# Minibinder design against a DUF2116 family Zn-ribbon protein

The target was a DUF2116 family Zn-ribbon domain-containing protein from Hymenobacteraceae.

Target sequence: METKGKHCGHCGEPLAGRADKKFCSDQCRARSGNQRKLQDRGERAMRDINLVLRRNRQILQRFSPEGKTTLRREALSLAGFDFRYLTHLYRTQKGNTYHFCYDYGYLLLPEEKVLIVNHQAYMER

Starting binder: DDNPAFGVVIFKKVGGKKVPIKAKAYTFKQVDEALAEGEKYQNKDYAYQLVPDDEIEKYKKQI

The two are predicted to dock like this:
Amino acid sequence: METKGKHCGHCGEPLAGRADKKFCSDQCRARSGNQRKLQDRGERAMRDINLVLRRNRQILQRFSPEGKTTLRREALSLAGFDFRYLTHLYRTQKGNTYHFCYDYGYLLLPEEKVLIVNHQAYMER
Amino acid sequence: DDNPAFGVVIFKKVGGKKVPIKAKAYTFKQVDEALAEGEKYQNKDYAYQLVPDDEIEKYKKQI
């Protein structure tokens, strides 16, 4: 005979008693609440960071090549670029290091300038 | 130094796609020269793009 009762929202054990009972103990209730809070914050952080990375890429794309492909670093900041977030660093065999948000990135130049590049091979992975 | 720092690729726009037609590597001292070359091709029929130094040979093979 299959049980039609509810199961604990954390450990999955069958519940008995009132129809509105959701957890078998206060410990399971607390653990479930903590897990949901961590999951919700994690998912929100991922979405927020992805939005920043997307905006950074769009800013780089806007400046290259129809905009200024060489500009001062502060011009990116004034456009809303967030230098805390990138997808990766790309170091070539010649020792040049590029800072990328997906397929658009920049190379640091002297005098606080940047040179905006597109890395087509990133799109082919 | 004389080592390439980046490249410029010239594309011809064909049917909504970009086909590479020229690719050249440049040093840090040649930034203005590279941009001037690219600007010759900034119009409805052509485009240019700056690329990492190690992508130039890949584009040359497509030309």

Every structure and binding outcome here came from computation, and nothing was measured.

## The binder's first strand and its helices

The first candidate changed binder alanine 5 to lysine, and its predicted affinity was lower than that of the parent, the best design so far. Ala5, in the first strand, had hydrogen-bonded to target Tyr98 through its backbone. With lysine, the binder could not be placed reliably. A long, charged side chain may have fitted poorly so close to the target.

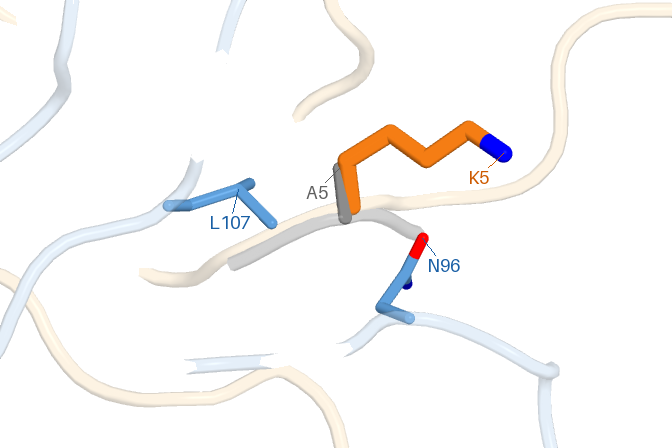
Alanine 5 to lysine near target Asn96 and Leu107, with the old side chain gray, the new one orange and target residues blue. Each close-up shows one of several predicted models, with close polar atoms joined by dashes; the description keeps to bonds found in a majority of the models.

Next came leucine 35 to methionine together with proline 52 to serine, and modelled affinity decreased. Leu35, in the binder's first helix, had rested against target Thr70, while the Pro52 loop had nestled among target Tyr98, Val117 and His119. The binding arrangement became uncertain. Losing proline's rigid, nonpolar ring was a plausible cause, but neither replacement was tested alone.

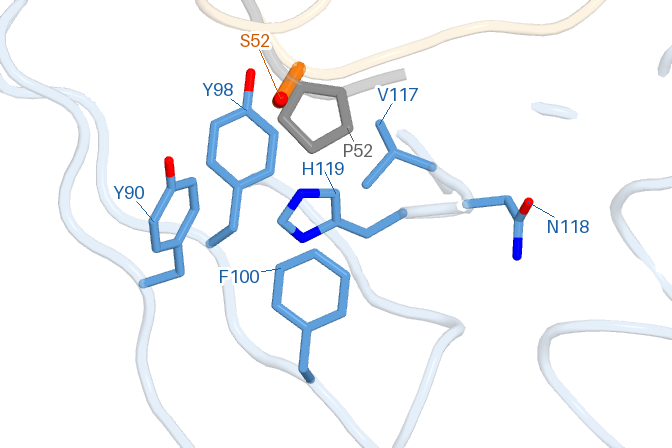
Proline 52 to serine beside target Tyr98, Val117 and His119.

Carrying alanine 5 to methionine, the binder was expected to attach less firmly. No dependable complex emerged, so the backbone bond to target Tyr98 could not be confirmed. Methionine is uncharged, which suggested that size mattered here as well as any effect of charge.

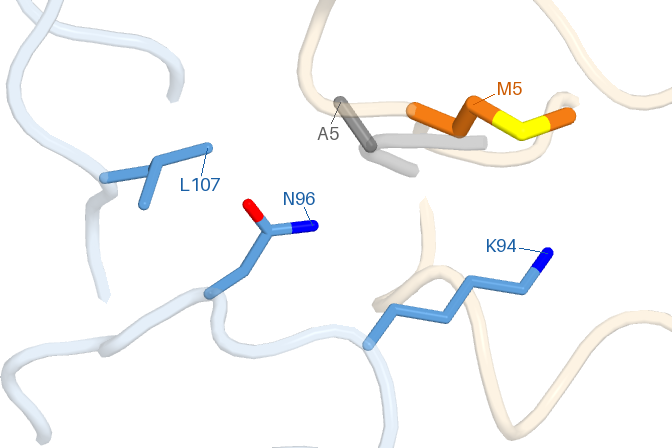
Alanine 5 to methionine near target Lys94, Asn96 and Leu107.

Changing aspartate 54 to isoleucine destabilized the predicted complex. Asp54, in the binder's second helix, had hydrogen-bonded to target Tyr90 and lain against Tyr90 and Thr92. An isoleucine side chain cannot make that bond, which may explain why the binder no longer settled into a clear position.

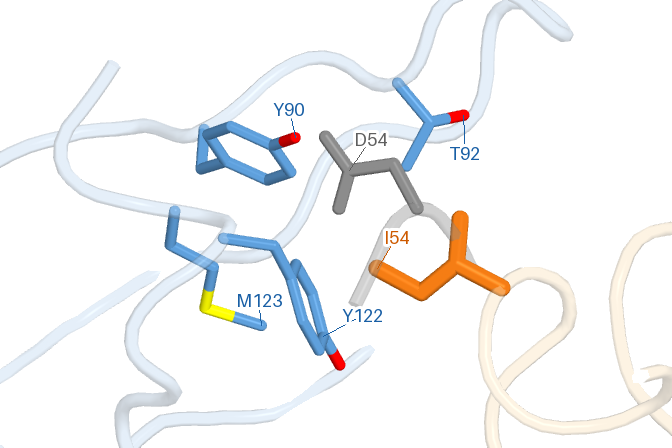
Aspartate 54 to isoleucine beside target Tyr90 and Thr92.

According to the model, glutamate 55 to serine probably raised affinity a great deal. Glu55 had leaned on target His119 and hydrogen-bonded to it and to the backbone of Gln120 and Ala121. Serine only grazed His119, but binder Val31 gained contact with target Leu115, and binder Asp53 added a hydrogen bond to target Tyr98. Perhaps the shorter side chain let the rest of the interface seat better. This candidate became the parent.

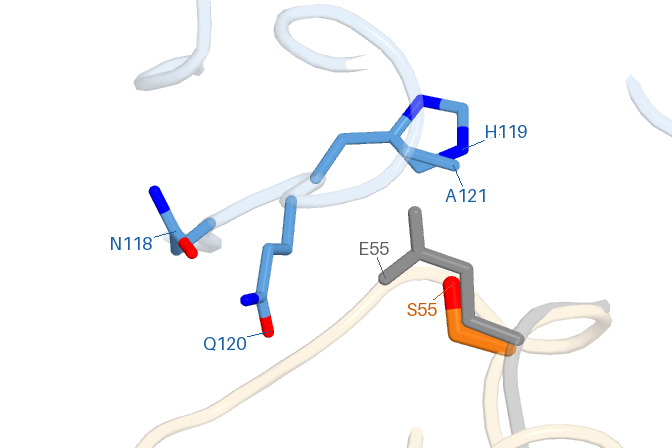
Glutamate 55 to serine beside target His119, Gln120 and Ala121.

## The first helix and the loop before it

With glutamate 39 to arginine, predicted affinity seemed lower than the parent's. Glu39, in the binder's first helix, had just brushed target Gly67 and Lys68, and arginine made no lasting contact. A positive charge near Lys68 could have been unwelcome, although such sparse contacts explained little.

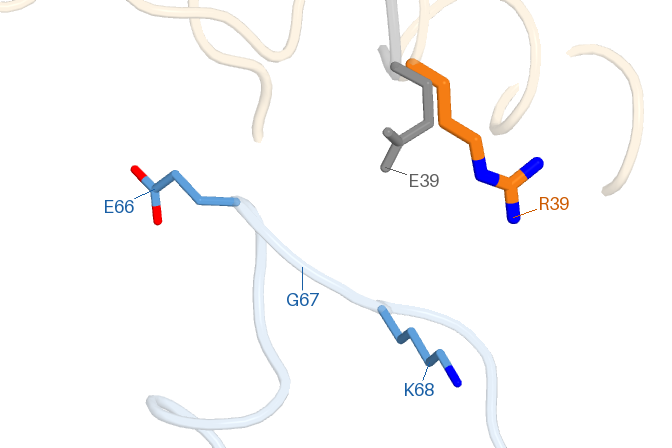
Glutamate 39 to arginine near target Glu66, Gly67 and Lys68.

The next candidate had phenylalanine 28 to methionine, and modelled affinity decreased sharply. Both side chains covered target Leu107 and Leu109 from a binder loop, so the visible differences lay elsewhere. Binder Gln49 traded its hydrogen bond with target Ser64 for bonding to Asn118, and binder Tyr48 met target Lys68. Hydrogen bonds from binder Asp53 to target Tyr98 and binder Tyr59 to target Gln120 were lost. In this parent, the flexible methionine apparently came with a less favorable seating.

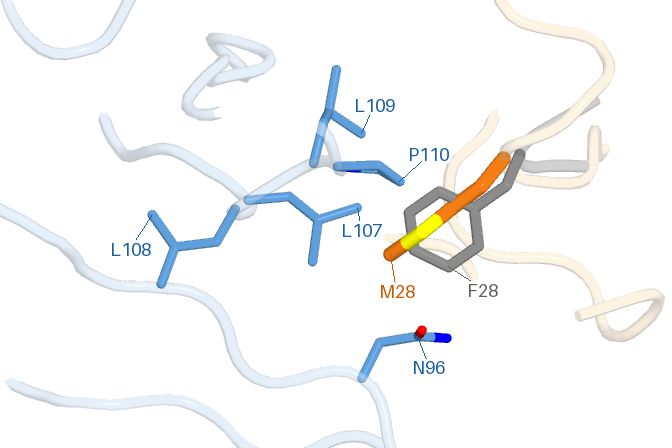
Phenylalanine 28 to methionine against target Leu107 and Leu109.

With glutamate 39 to aspartate, the binder was expected to hold on about as firmly as the parent. Aspartate kept the negative charge and lay against target Lys68, which glutamate had hardly reached. That contact brought no evident benefit, and the parent stayed.

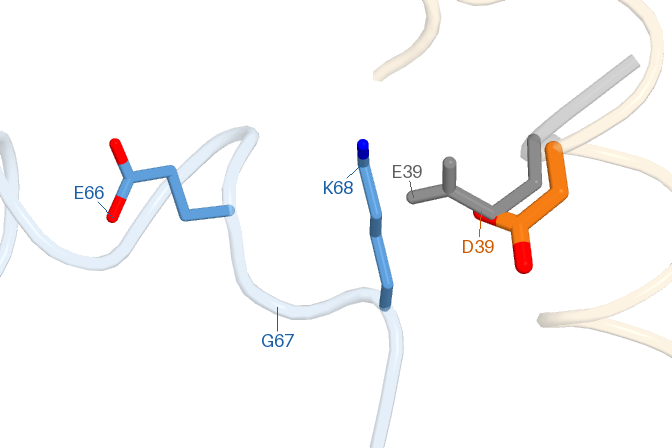
Glutamate 39 to aspartate near target Gly67 and Lys68.

## The binder's strands

Changing alanine 5 to threonine strongly destabilized the computed complex. The parent's backbone bond to target Tyr98 gave way to an unresolved arrangement. Threonine usually suits strands, so the result again suggested limited room, even for a modest branched side chain.

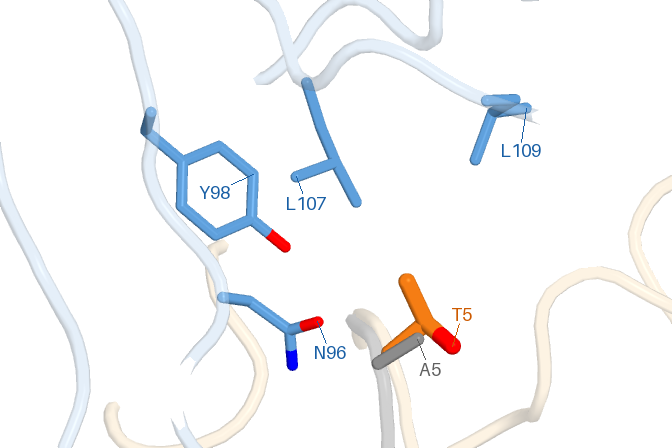
Alanine 5 to threonine near target Asn96, Tyr98, Leu107 and Leu109.

In the model, leucine 50 to alanine probably boosted affinity substantially. Leu50, in the binder's third strand, had touched target Leu115 and Val117. Alanine kept the Val117 contact and the backbone pairing with target Asn118, while binder Leu35 took over from Val31 against Leu115. Binder Gln42 also reached target Pro65, and binder Tyr48 hydrogen-bonded to target Thr69. Removing bulk may have let these neighbors close in. This candidate became the parent, now carrying Ser55 and Ala50.

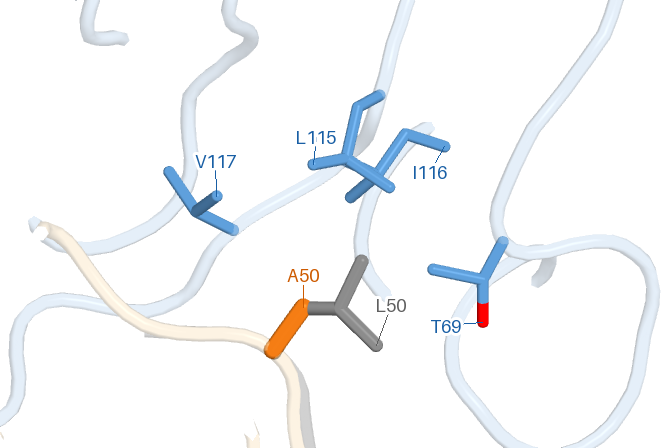
Leucine 50 to alanine near target Thr69, Leu115 and Val117.

## The leucine patch, Tyr90 and the Pro65 loop of the target

Phenylalanine 28 to leucine, combined with valine 51 to arginine, gave a seemingly much lower predicted affinity. Binder Leu28 touched target Pro110 instead of Leu107 and Leu109. Binder Arg51 hydrogen-bonded to the backbone of target Asn118, where valine had only skimmed Val117 and Asn118. The binder shifted, gaining contacts with target Gly67 and Lys68 but losing those of its Gln42 and Tyr48 with Pro65 and its Leu35 with Thr69. Either replacement could have driven the move.

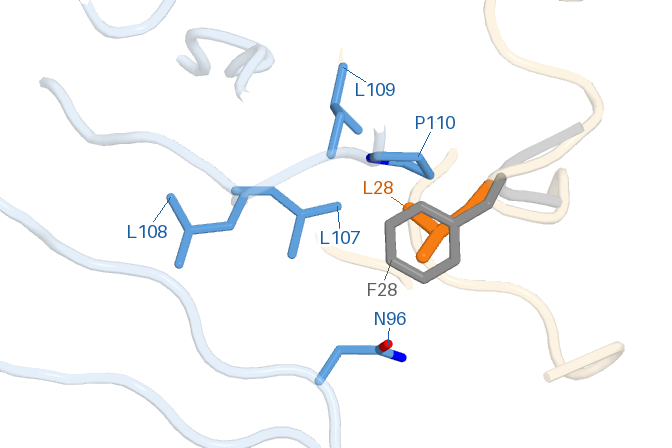
Phenylalanine 28 to leucine near target Leu107, Leu109 and Pro110.

Another candidate had aspartate 54 to asparagine, and computed affinity fell steeply. Its position on the target was unreliable, leaving the parent's contacts with Tyr90 and Thr92 unconfirmed. Asparagine has nearly the same shape and can still hydrogen-bond, so the charged carboxylate itself appeared to matter.

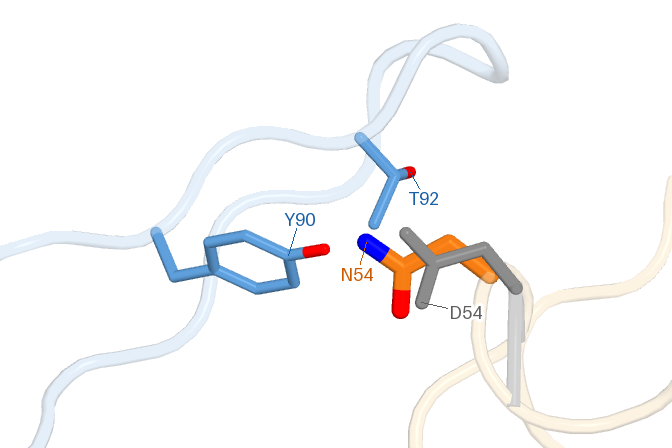
Aspartate 54 to asparagine, overlaid on the parent's pose, beside target Tyr90 and Thr92.

Carrying valine 31 to alanine, the binder was predicted to attach far less firmly. Val31, in the first helix, had pressed against target Leu109, which alanine scarcely reached. Binder Leu35 also lost target Thr69 and Leu115, and binder Gln42 lost target Pro65. New hydrogen bonds to the backbone of target Glu66 and Gly67 evidently did not make up for the thinner nonpolar packing.

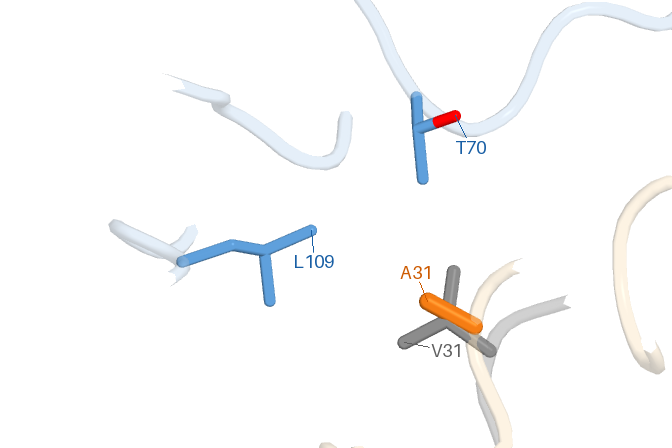
Valine 31 to alanine near target Thr70 and Leu109.

Changing leucine 35 to phenylalanine destabilized the modelled complex. Leucine had fitted among target Thr69, Thr70 and Leu115, whereas the ring lay along Gly67, Lys68 and Thr69. Binder Tyr48 gained a bond to the Gly67 backbone, but it and Gln42 left target Pro65, and binder Val31 left target Leu109. The ring was probably the wrong shape for leucine's niche.

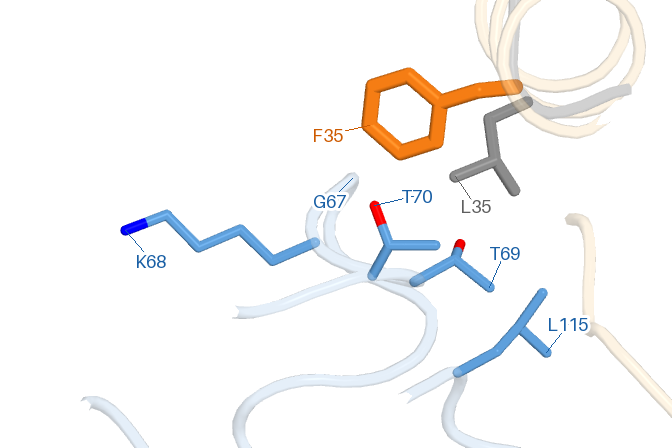
Leucine 35 to phenylalanine among target Gly67, Lys68, Thr69, Thr70 and Leu115.

The model indicated that alanine 5 to glutamine plus leucine 35 to glutamine probably lowered affinity greatly. Binder Gln5 kept the backbone bond to target Tyr98 and touched Asn96, so a longer side chain could be accommodated, though perhaps at a cost. Binder Gln35 exchanged leucine's packing for hydrogen bonds to target Thr69 and the Gly67 backbone. Despite some new contacts from binder Val31 and Tyr48, those with target Pro65 vanished, as did that of binder Pro4 with target Lys94. The two effects could not be separated.

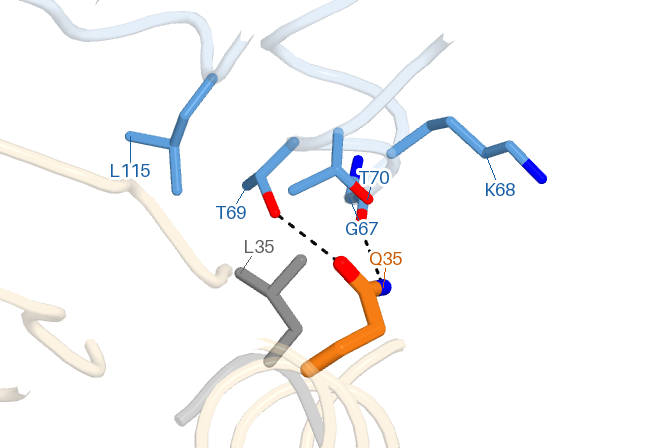
Leucine 35 to glutamine among target Gly67, Thr69, Thr70 and Leu115.

## The binder's N-terminal region and the surrounding contacts

With phenylalanine 6 to tyrosine, predicted affinity appeared lower than the parent's. Either ring reached from the binder's first strand to target Leu107 and Leu115, but with tyrosine, binder Leu35 lost Leu115. The added hydroxyl may have crowded this greasy patch without finding a partner.

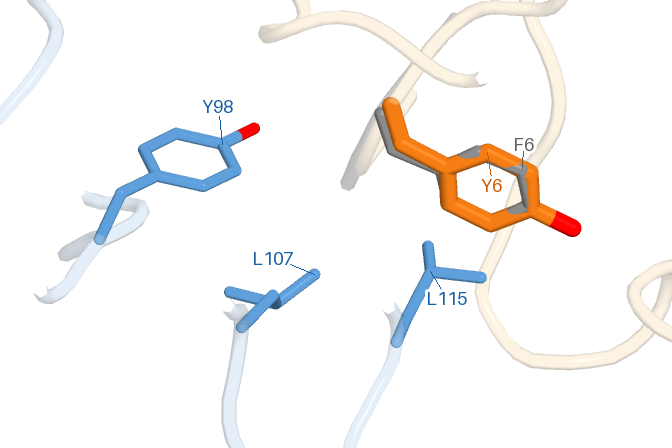
Phenylalanine 6 to tyrosine near target Tyr98, Leu107 and Leu115.

For aspartate 54 to lysine, modelled affinity decreased markedly. No trustworthy arrangement replaced the one in which aspartate had bonded to target Tyr90 and touched Thr92. Taken with isoleucine and asparagine, this suggested that the site preferred a short, negatively charged side chain.

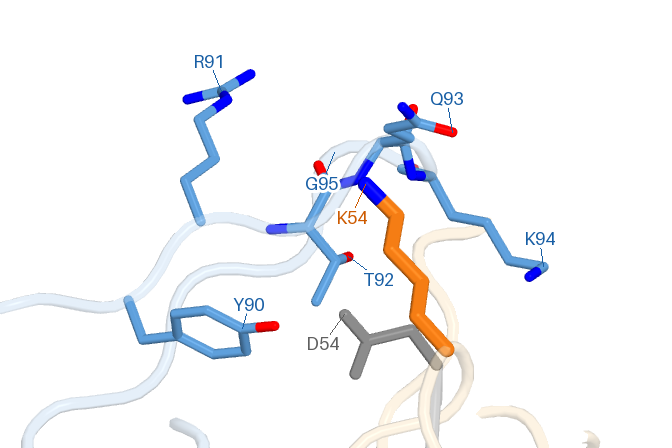
Aspartate 54 to lysine, overlaid on the parent's pose, near target Tyr90, Thr92 and Lys94.

Carrying both proline 4 to glutamine and phenylalanine 28 to methionine, the binder was expected to attach more firmly. Binder Gln4 hydrogen-bonded to target Lys94, which proline had only rested against, and kept the backbone bond to target Asn96. The backbone of binder Asp1 also bonded to Lys94, while Met28 still covered target Leu107 and Leu109. Methionine alone had fared much worse earlier, making Gln4 a tempting explanation, but that parent had lacked Ala50, so the credit remained uncertain. Both replacements passed into the new parent.

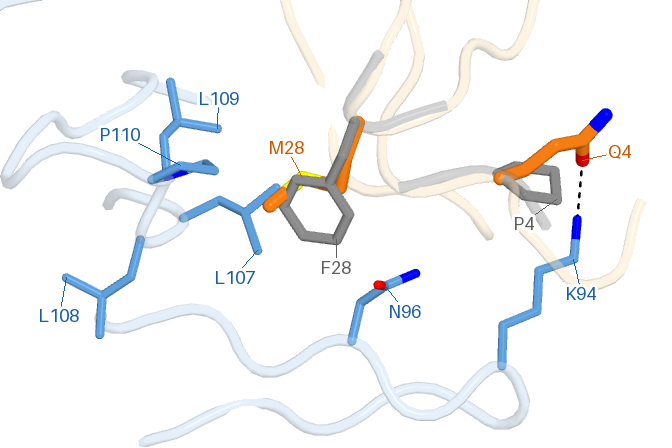
Proline 4 to glutamine and phenylalanine 28 to methionine, with target Lys94, Asn96, Leu107 and Leu109.

Glutamate 39 to aspartate, tried on this parent, destabilized the predicted complex. Neither side chain touched the target consistently. Binder Tyr48 gained packing against target Thr69, but binder Leu35 lost Thr69 and Leu115, and binder Gln42 lost target Pro65. The replacement had been neutral before, so its effect seemed indirect and dependent on the parent.

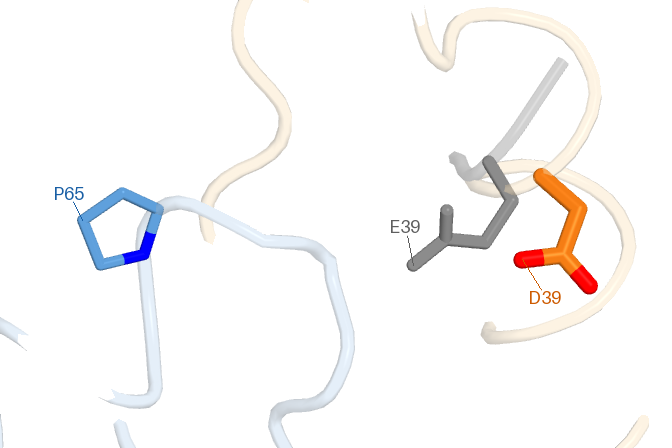
Glutamate 39 to aspartate, shown with target Pro65.

## The whole interface

The best design overall combined proline 4 to glutamine, phenylalanine 28 to methionine, leucine 50 to alanine and glutamate 55 to serine. It was predicted to bind far better than the starting binder, with a confidently modelled interface.

Final binder: DDNQAFGVVIFKKVGGKKVPIKAKAYTMKQVDEALAEGEKYQNKDYAYQAVPDDSIEKYKKQI

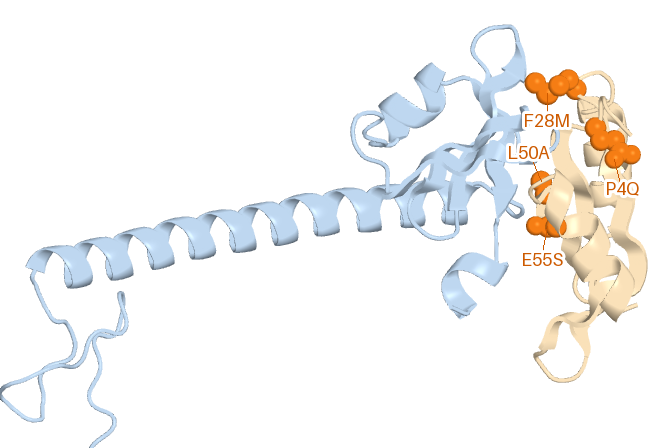
The final complex, with the target pale blue, the binder pale orange and side chains that differ from the start as orange spheres.

The predictions favored a binder held by backbone bonds from its positions 4, 5 and 50 to target Asn96, Tyr98 and Asn118. Alanine was preferred at 5 and 50, and serine at 55, even though the larger residues at 50 and 55 had made more contacts of their own.

Over target Leu107, Leu109 and Leu115, they favored well-fitted nonpolar side chains: binder Phe6, Val31 and Leu35, with phenylalanine or methionine at 28 depending on context. Binder Pro52 sat among target Tyr98, Val117 and His119. The favored polar partners were binder Asp54 for target Tyr90, Asp53 for Thr92, Asn96 and Tyr98, and possibly Gln4 for Lys94. Binder Gln42, Tyr48 and Gln49 held the target's Ser64 to Thr69 stretch.

The predictions argued against enlarging binder Ala5, adding a hydroxyl at 6, shrinking Val31, putting an aromatic ring at 35 or arginine at 39, and giving up the carboxylate at 54. They also favored keeping contact with target Pro65, since new hydrogen bonds to the nearby backbone repeatedly failed to compensate when it and the neighboring packing were lost.